Target, protein TonB from the endosymbiont of Tevnia jerichonana (possibly a single domain of it): MPLVRIPPRYPRRALLRRSEGHVVVQFTIDPDGGVSDPKVVEAEPKGFFEQAALRAIRGWKFQPQLENGVAVARSATQTIRFSLKK

Starting nanobody: QVQLVESGGGSVQAGGSLRLSCAASGSISSIQYMGWFRQAPGKEREGVAALRTSDGSTYYADSVKGRFTVSLDNAKNTVYLQMNSLKPEDTALYYCAAWSFRDGRFTVTLEEVYWGQGTQVTVSA

Backbone model:
Amino acid sequence: MPLVRIPPRYPRRALLRRSEGHVVVQFTIDPDGGVSDPKVVEAEPKGFFEQAALRAIRGWKFQPQLENGVAVARSATQTIRFSLKK
Amino acid sequence: QVQLVESGGGSVQAGGSLRLSCAASGSISSIQYMGWFRQAPGKEREGVAALRTSDGSTYYADSVKGRFTVSLDNAKNTVYLQMNSLKPEDTALYYCAAWSFRDGRFTVTLEEVYWGQGTQVTVSA
């Protein structure tokens, strides 16, 4: 459940080729709600969107997970779609 | 459909302060996020600070934490960036942006990002 989501930048190379796709990113949501250790676990097509997705998700903030009233780290996965729709 | 107009840029000496403003108009009721990006010469545009309009949750890049504060005046539809303890490395063209996501069951899609024209900030040593 994200709180703040920095927008992914549509890569220039992908815009020029009119390429669309998605990236699946696995990451840790820290106790403060920030993102750490983001990694791409799937991308289609490969080589176009990975860095845009990683840069964006580092700016995302999520609601902390509480266990017994204490904020804890948890793992998460997010698919980010890149579309050229108006 | 959304227009963003920045102001408040200028030149200051290191250690100084500036406050940037960005007035939003148009179809703004659907905007989920507003924030600030910057681009220094020869570098890529980077996110500086952002907030979610519904609850005021904030984001800051590590390089500006503790020095910059983003805030929103809902009555004026204006987002601010208070920049304190400015350093020469903060020199850049600063852009206001507004954006939303469309959430699907398993995916999230970025809707159009609206950008202002930018306002220059120059910090001299």

The site spans two stretches of TonB: the N-terminal loop from P2 to P8, which includes R5, and a strand running through Q78 to R81. The target's W60 and the helix residue R55 also take part. The nanobody meets this surface with all three CDR loops and some framework residues, and is numbered sequentially along its chain. All structures and binding effects here come from computation, not measurement. Each mutant is built on, and compared with, the best design so far, called the reference. Mutations are always in the nanobody.

Problem. In CDR3, D103 forms a salt bridge with the target's R5. What does D103->W do?

Solution. The mutant ranks lower and has no reliable modelled pose. Tryptophan can stack against arginine but cannot balance its charge, so the missing salt bridge is a likely cause. The starting design remains the reference.

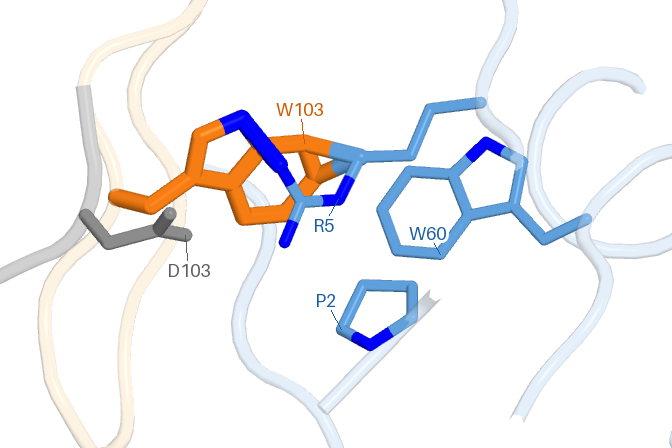
D103->W beside target P2, R5 and W60, with the old side chain in gray, the new one in orange and target residues in blue. These views use one predicted model apiece and draw its polar contacts as dashes; the description keeps to bonds found in a majority of the models.

Problem. F106, also in CDR3, only grazes the target's Q78 and T79. How does F106->Q compare?

Solution. Computed binding is about the same, and the mutation is not kept. The backbone of Q106 hydrogen-bonds to Q78 and to the backbone of T79, while the nanobody's W99 stops resting against R5. The aromatic ring seems to contribute little here.

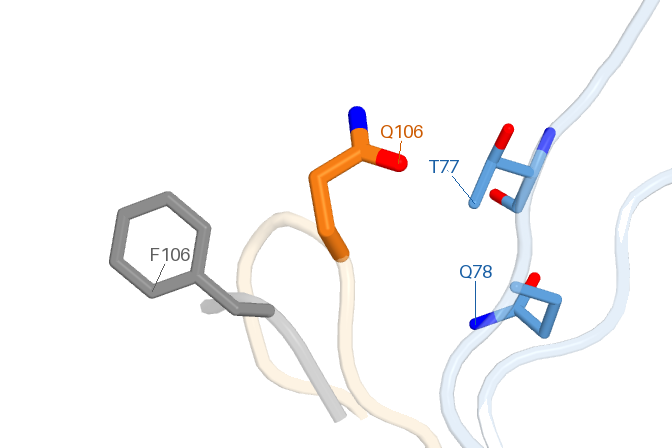
F106->Q near target T77 and Q78.

Problem. In CDR3, W99 lies against the target's R5, I6 and P7 and hydrogen-bonds to the R5 backbone. F106 skims Q78 and T79, and T109 skims R81 and S83. What follows from W99->F + F106->Y + T109->D?

Solution. This mutant ranks lower, cannot be placed with confidence and is dropped. Phenylalanine is smaller than tryptophan and lacks its ring NH, which could loosen the hold on the N-terminal loop, but any of the three mutations may be responsible.

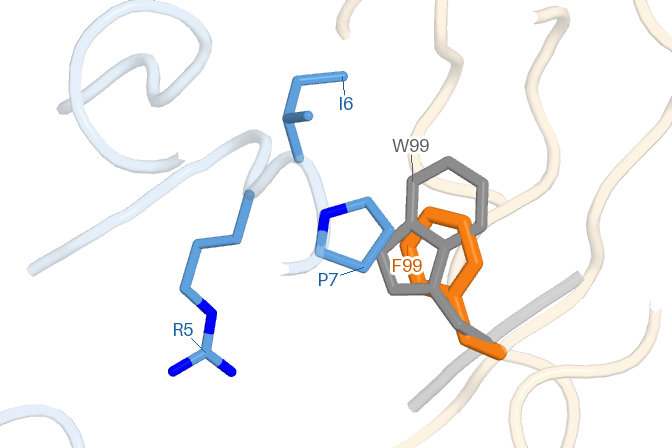
W99->F overlaid on the reference pose, with target R5, I6 and P7.

Problem. F106 has only that faint contact with the target's Q78 and T79. What happens with F106->L?

Solution. The ranking hardly moves, so the reference stands. L106 makes the same backbone hydrogen bonds to Q78 and T79 that glutamine did. With aromatic, polar and aliphatic residues faring alike, the main chain probably matters most at this position.

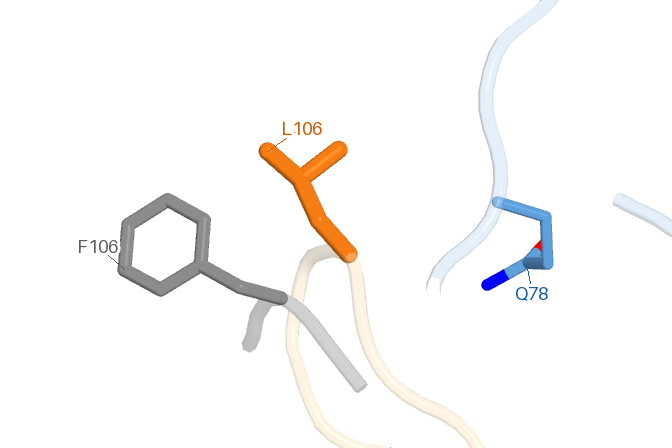
F106->L next to target Q78.

Problem. G104 in CDR3 has no lasting contact with the target. What is the effect of G104->D?

Solution. Computed binding goes up, and this mutant becomes the reference. D104 has no lasting contact either, so direct interactions do not explain the gain. Aspartate may restrict a flexible loop, or its negative charge may suit the arginine-rich surface from a distance.

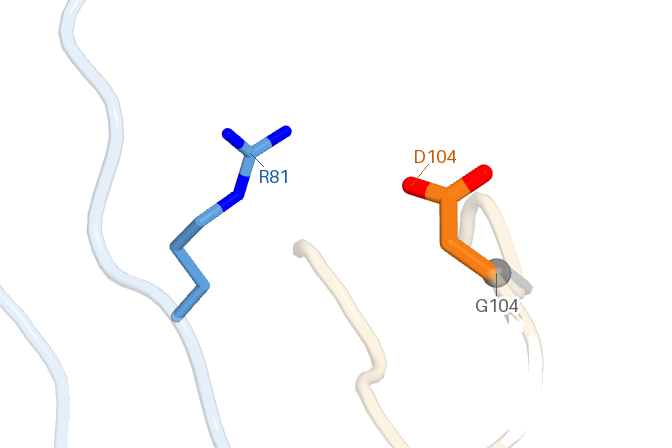
G104->D with target R81.

Problem. L110 in CDR3 sits against the target's P7 and P8. Where does L110->M rank?

Solution. It ranks lower and is set aside. M110 touches the same prolines, so the contacts offer no clear explanation. In this setting, the more flexible methionine may simply fit them less snugly than branched leucine.

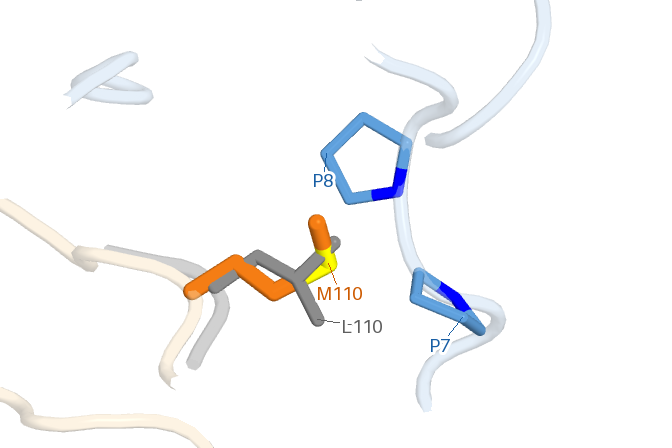
L110->M beside target P7 and P8.

Problem. S57 in CDR2 brushes the target's L3 and V4. In CDR3, R102 has no stable partner and D103 pairs with R5. How does S57->W + R102->G + D103->Y fare?

Solution. Computed binding goes down sharply, no dependable pose emerges, and the reference is unchanged. An aromatic ring again displaces the acid facing R5, a plausible cause. The added bulk at 57 and flexibility at 102 could also contribute.

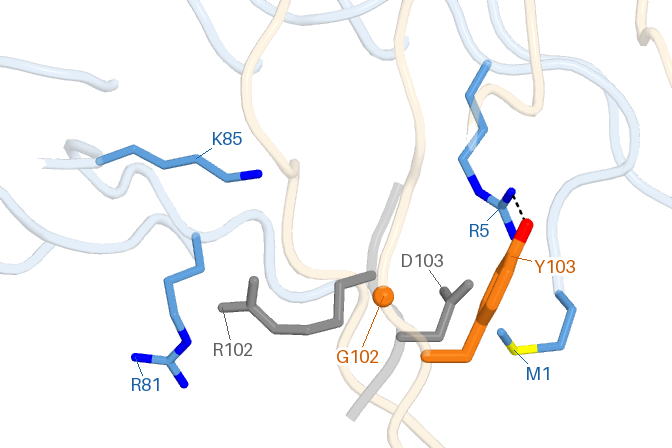
D103->Y and R102->G with target M1, R5, R81 and K85.

Problem. R52 in CDR2 hydrogen-bonds to the backbone of the target's P2 and L3 and leans on L3, while S57 lightly touches L3 and V4. In the current reference, F106 bonds through its backbone to Q78 and T79. What about R52->F + S57->L + F106->L?

Solution. The combination ranks lower and is discarded. F52 only grazes L3 and L57 only grazes V4, while L106 keeps the backbone bonds. The nanobody's F37 also loses I6, and its V113 loses P7. Since F106->L was neutral earlier, suspicion falls on CDR2, where phenylalanine cannot replace arginine's hydrogen bonds.

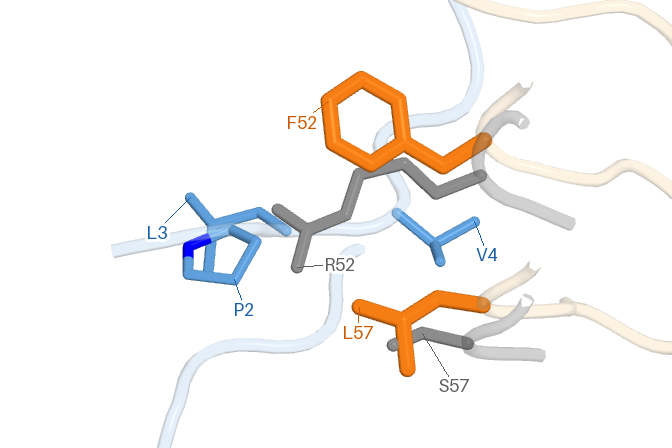
R52->F and S57->L near target P2, L3 and V4.

Problem. Within CDR3, F101 rests against the target's R5, P7, P8 and W60, F106 makes backbone bonds to Q78 and T79, and L110 touches P7 and P8. What does F101->D + F106->N + L110->M do?

Solution. The mutant ranks higher, and all three mutations enter the reference. D101 forms a salt bridge with R5. N106 keeps the backbone bonds and adds hydrogen bonds to the side chain and backbone of T77. M110 lies against P7 and W60, and its backbone pairs with R81 and S83.

Elsewhere, the nanobody's E112 pairs with the S83 backbone, V108 reaches R5 and framework R45 meets R9, while Y33 loses its hydrogen bond to R5 and R52 no longer leans on L3. CDR3 appears to run further along the target strand, as in an extended β-sheet. No single mutation can take the credit. L110->M alone ranked lower, so methionine may need the room near W60 that F101 vacates.

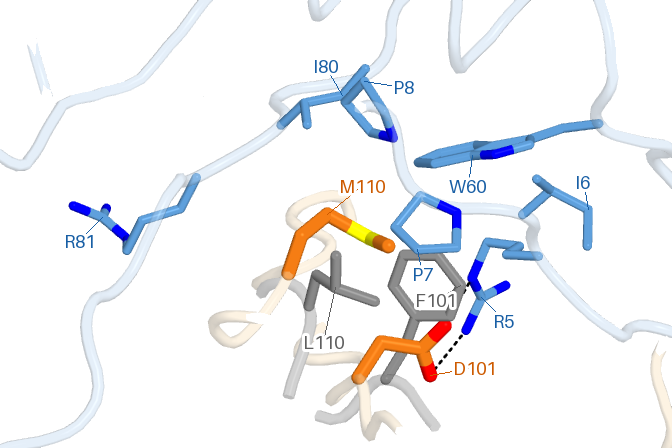
L110->M and F101->D with target R5, P7, P8, W60, I80 and R81.

Problem. D101 and D103 both form salt bridges with the target's R5, and Y114 in CDR3 lies against K85. How does D101->T + D103->Q + Y114->W compare?

Solution. Computed binding goes down, so the reference stays. T101 and Q103 both touch and hydrogen-bond to R5, Q103 also reaches M1, and W114 finds no steady partner. The nanobody's R52 regains L3, but R45 loses R9, and M110 and E112 lose their backbone bonds to S83. Neutral hydrogen bonds may be a poor substitute for charge pairing, although the change at 114 could share the blame.

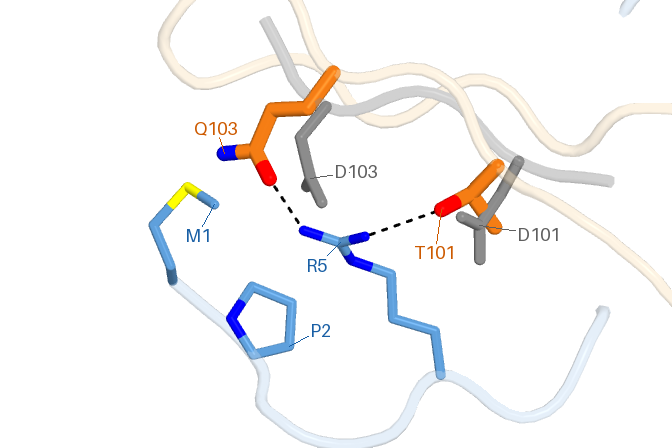
D103->Q and D101->T with target M1, P2 and R5.

Problem. E112 in CDR3 pairs with the backbone of the target's S83, touches L84 and hydrogen-bonds to the K85 backbone. What is the result of E112->W?

Solution. It ranks far lower, lacks a trustworthy pose and is not kept. A bulky ring probably disrupts this end of the strand pairing, and the swap also removes an acid from a basic neighbourhood.

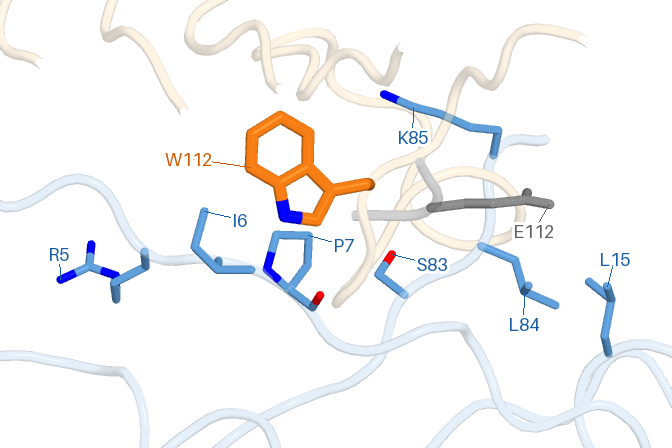
E112->W overlaid on the reference pose, with target P7, L15, S83, L84 and K85.

Problem. V108 in CDR3 nestles against the target's R5 and W60, and its backbone pairs with T79 and R81. What does V108->T do?

Solution. Computed binding goes down steeply, and valine stays. T108 keeps those contacts and even adds a hydrogen bond to Q78, but the nanobody's N106 loses its bonds to T77. Threonine has nearly valine's shape, so the likely problem is a polar hydroxyl in a spot that favors a nonpolar group.

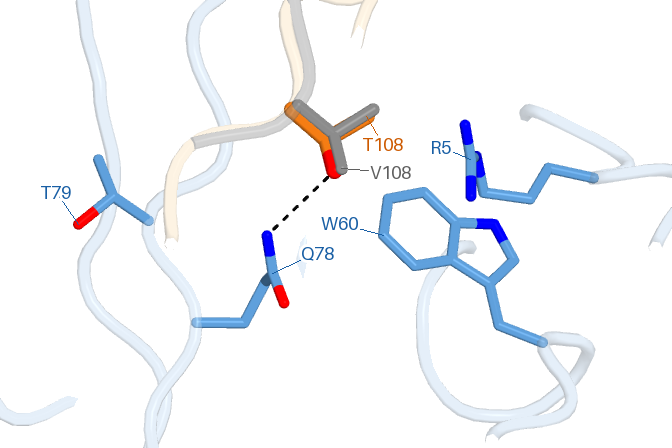
V108->T among target R5, W60, Q78 and T79.

Problem. Starting again from V108, with its side chain against the target's R5 and W60, how does V108->Q fare?

Solution. This mutant also ranks far lower and is dropped, and its pose is too uncertain to read. Glutamine is polar, longer and without valine's strand-favoring β-branch. Both substitutions point to a need for a compact hydrophobic residue.

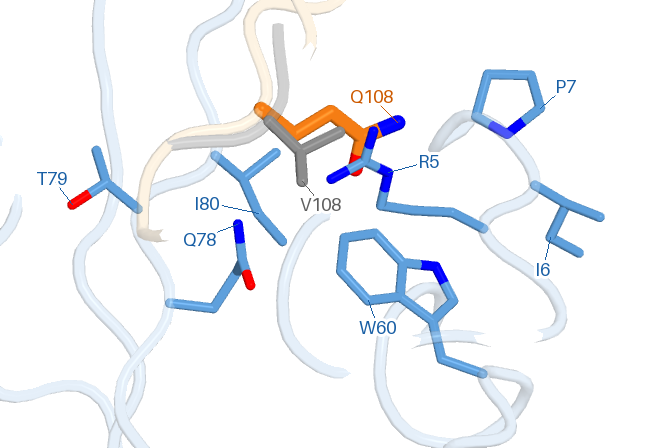
V108->Q with target R5, P7, W60, Q78 and I80.

Problem. M110 touches the target's P7 and W60 and pairs with the backbone of R81 and S83. What happens with M110->R?

Solution. There is a large drop in computed binding, with no convincing pose, so methionine is retained. Arginine presumably fits badly because it brings a positive charge to a nonpolar patch on an already basic target.

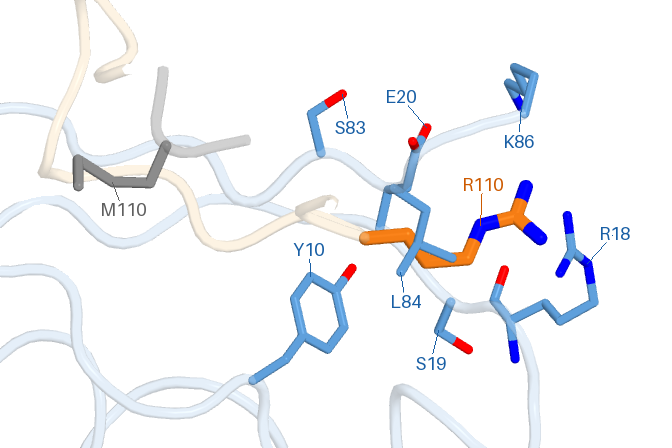
M110->R overlaid on the reference pose, with target Y10, R18, E20, S83 and L84.

Problem. Y33 in CDR1 rests on the target's V4. In CDR3, D103 pairs with R5, and E111 just brushes S83 and K85. Where does Y33->Q + D103->A + E111->M rank?

Solution. It ranks far lower, leaving the reference in place. Q33 hydrogen-bonds to the R5 backbone instead of covering V4, A103 scarcely reaches M1 and R5, and M111 has no stable contact. The nanobody's E44 comes against R55, but N106 loses T77 and R45 loses R9. Like charges also approach, with nanobody R52 near target R5 and nanobody K65 near target K61. Removing two acids and an aromatic contact could all be costly, and their shares cannot be separated.

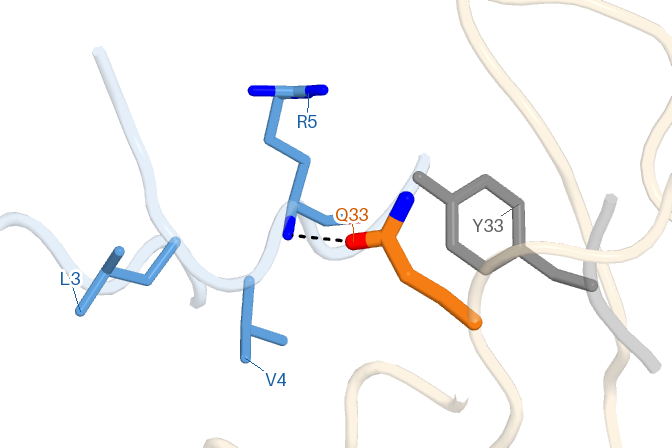
Y33->Q beside target L3, V4 and R5.

Problem. Q32 in CDR1 makes no persistent contact with the target. What is the effect of Q32->N?

Solution. The mutant ranks higher and takes over as the reference. N32 does not engage the target either. The nanobody's E112 gains contact with L15, while W99 loses its hydrogen bond to the R5 backbone. These shifts do not clearly account for the gain, which may reflect a subtle change in loop shape.

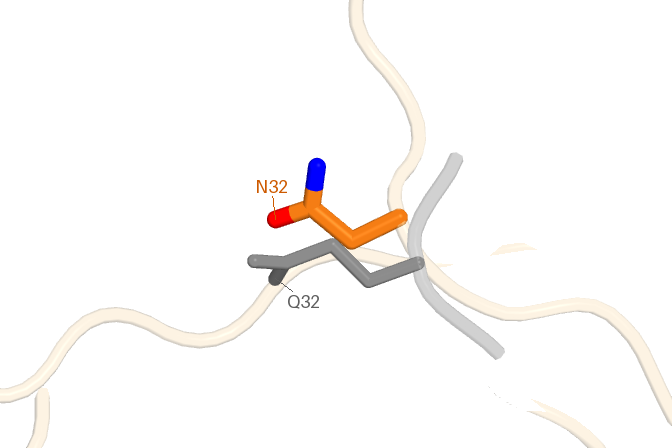
Q32->N, with no target residue close enough to be drawn.

Problem. T109 in CDR3 lies against the target's R81. What does T109->P do?

Solution. Computed binding goes down heavily, no reliable pose is found, and the mutation is rejected. Position 109 sits between V108 and M110, whose backbones both pair with the target strand. Proline's constrained backbone and missing NH probably distort that stretch.

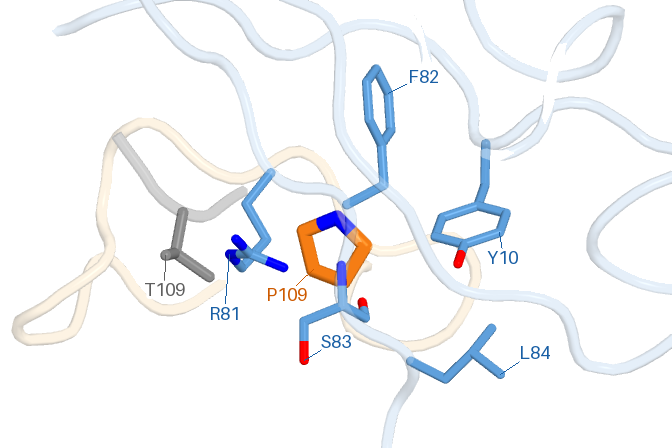
T109->P overlaid on the reference pose, with target Y10, R81, F82 and S83.

The best design overall carries Q32->N + F101->D + G104->D + F106->N + L110->M. It ranks far higher than the starting nanobody, and its predicted interface is moderately confident.

Final nanobody: QVQLVESGGGSVQAGGSLRLSCAASGSISSINYMGWFRQAPGKEREGVAALRTSDGSTYYADSVKGRFTVSLDNAKNTVYLQMNSLKPEDTALYYCAAWSDRDDRNTVTMEEVYWGQGTQVTVSA

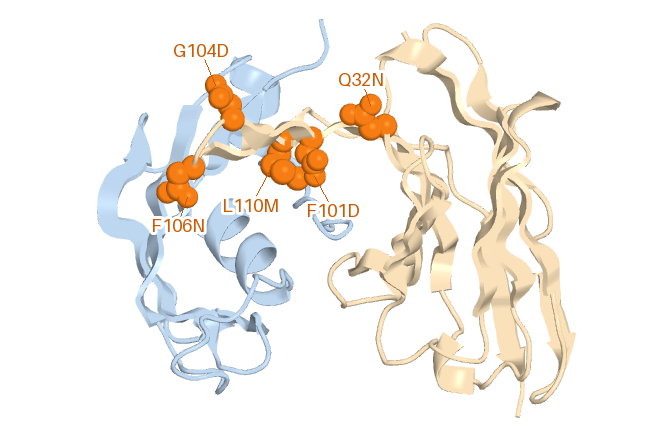
The whole final complex, with TonB in pale blue, the nanobody in pale orange and the side chains that differ from the start as orange spheres.

Against this target, the predictions favor a CDR3 that lies along TonB from T77 to K85, pairing backbone to backbone through nanobody positions 106, 108, 110 and 112. Position 108 wants a compact hydrophobic residue such as valine against the target's W60 and I80. Position 110 suits a nonpolar one near P7 and W60, with methionine favored only alongside the changes at 101 and 106. Position 106 is tolerant, and asparagine there can reach T77. Glutamate is preferred to tryptophan at 112.

On the N-terminal loop, the predictions favor aspartates at 101 and 103 facing the target's R5. Every mutant that replaced D103 ranked lower. The aromatic Y33, F37, Y59 and W99 cover the target's V4, I6 and P7, while R52 hydrogen-bonds to the P2 backbone. Off the contact surface, D104 and N32 improve computed binding for reasons that remain uncertain. The changes to avoid are neutralizing the acids at R5, putting polar residues at 108 or positive charge at 110, adding a bulky ring at 112, and placing proline within the paired strand.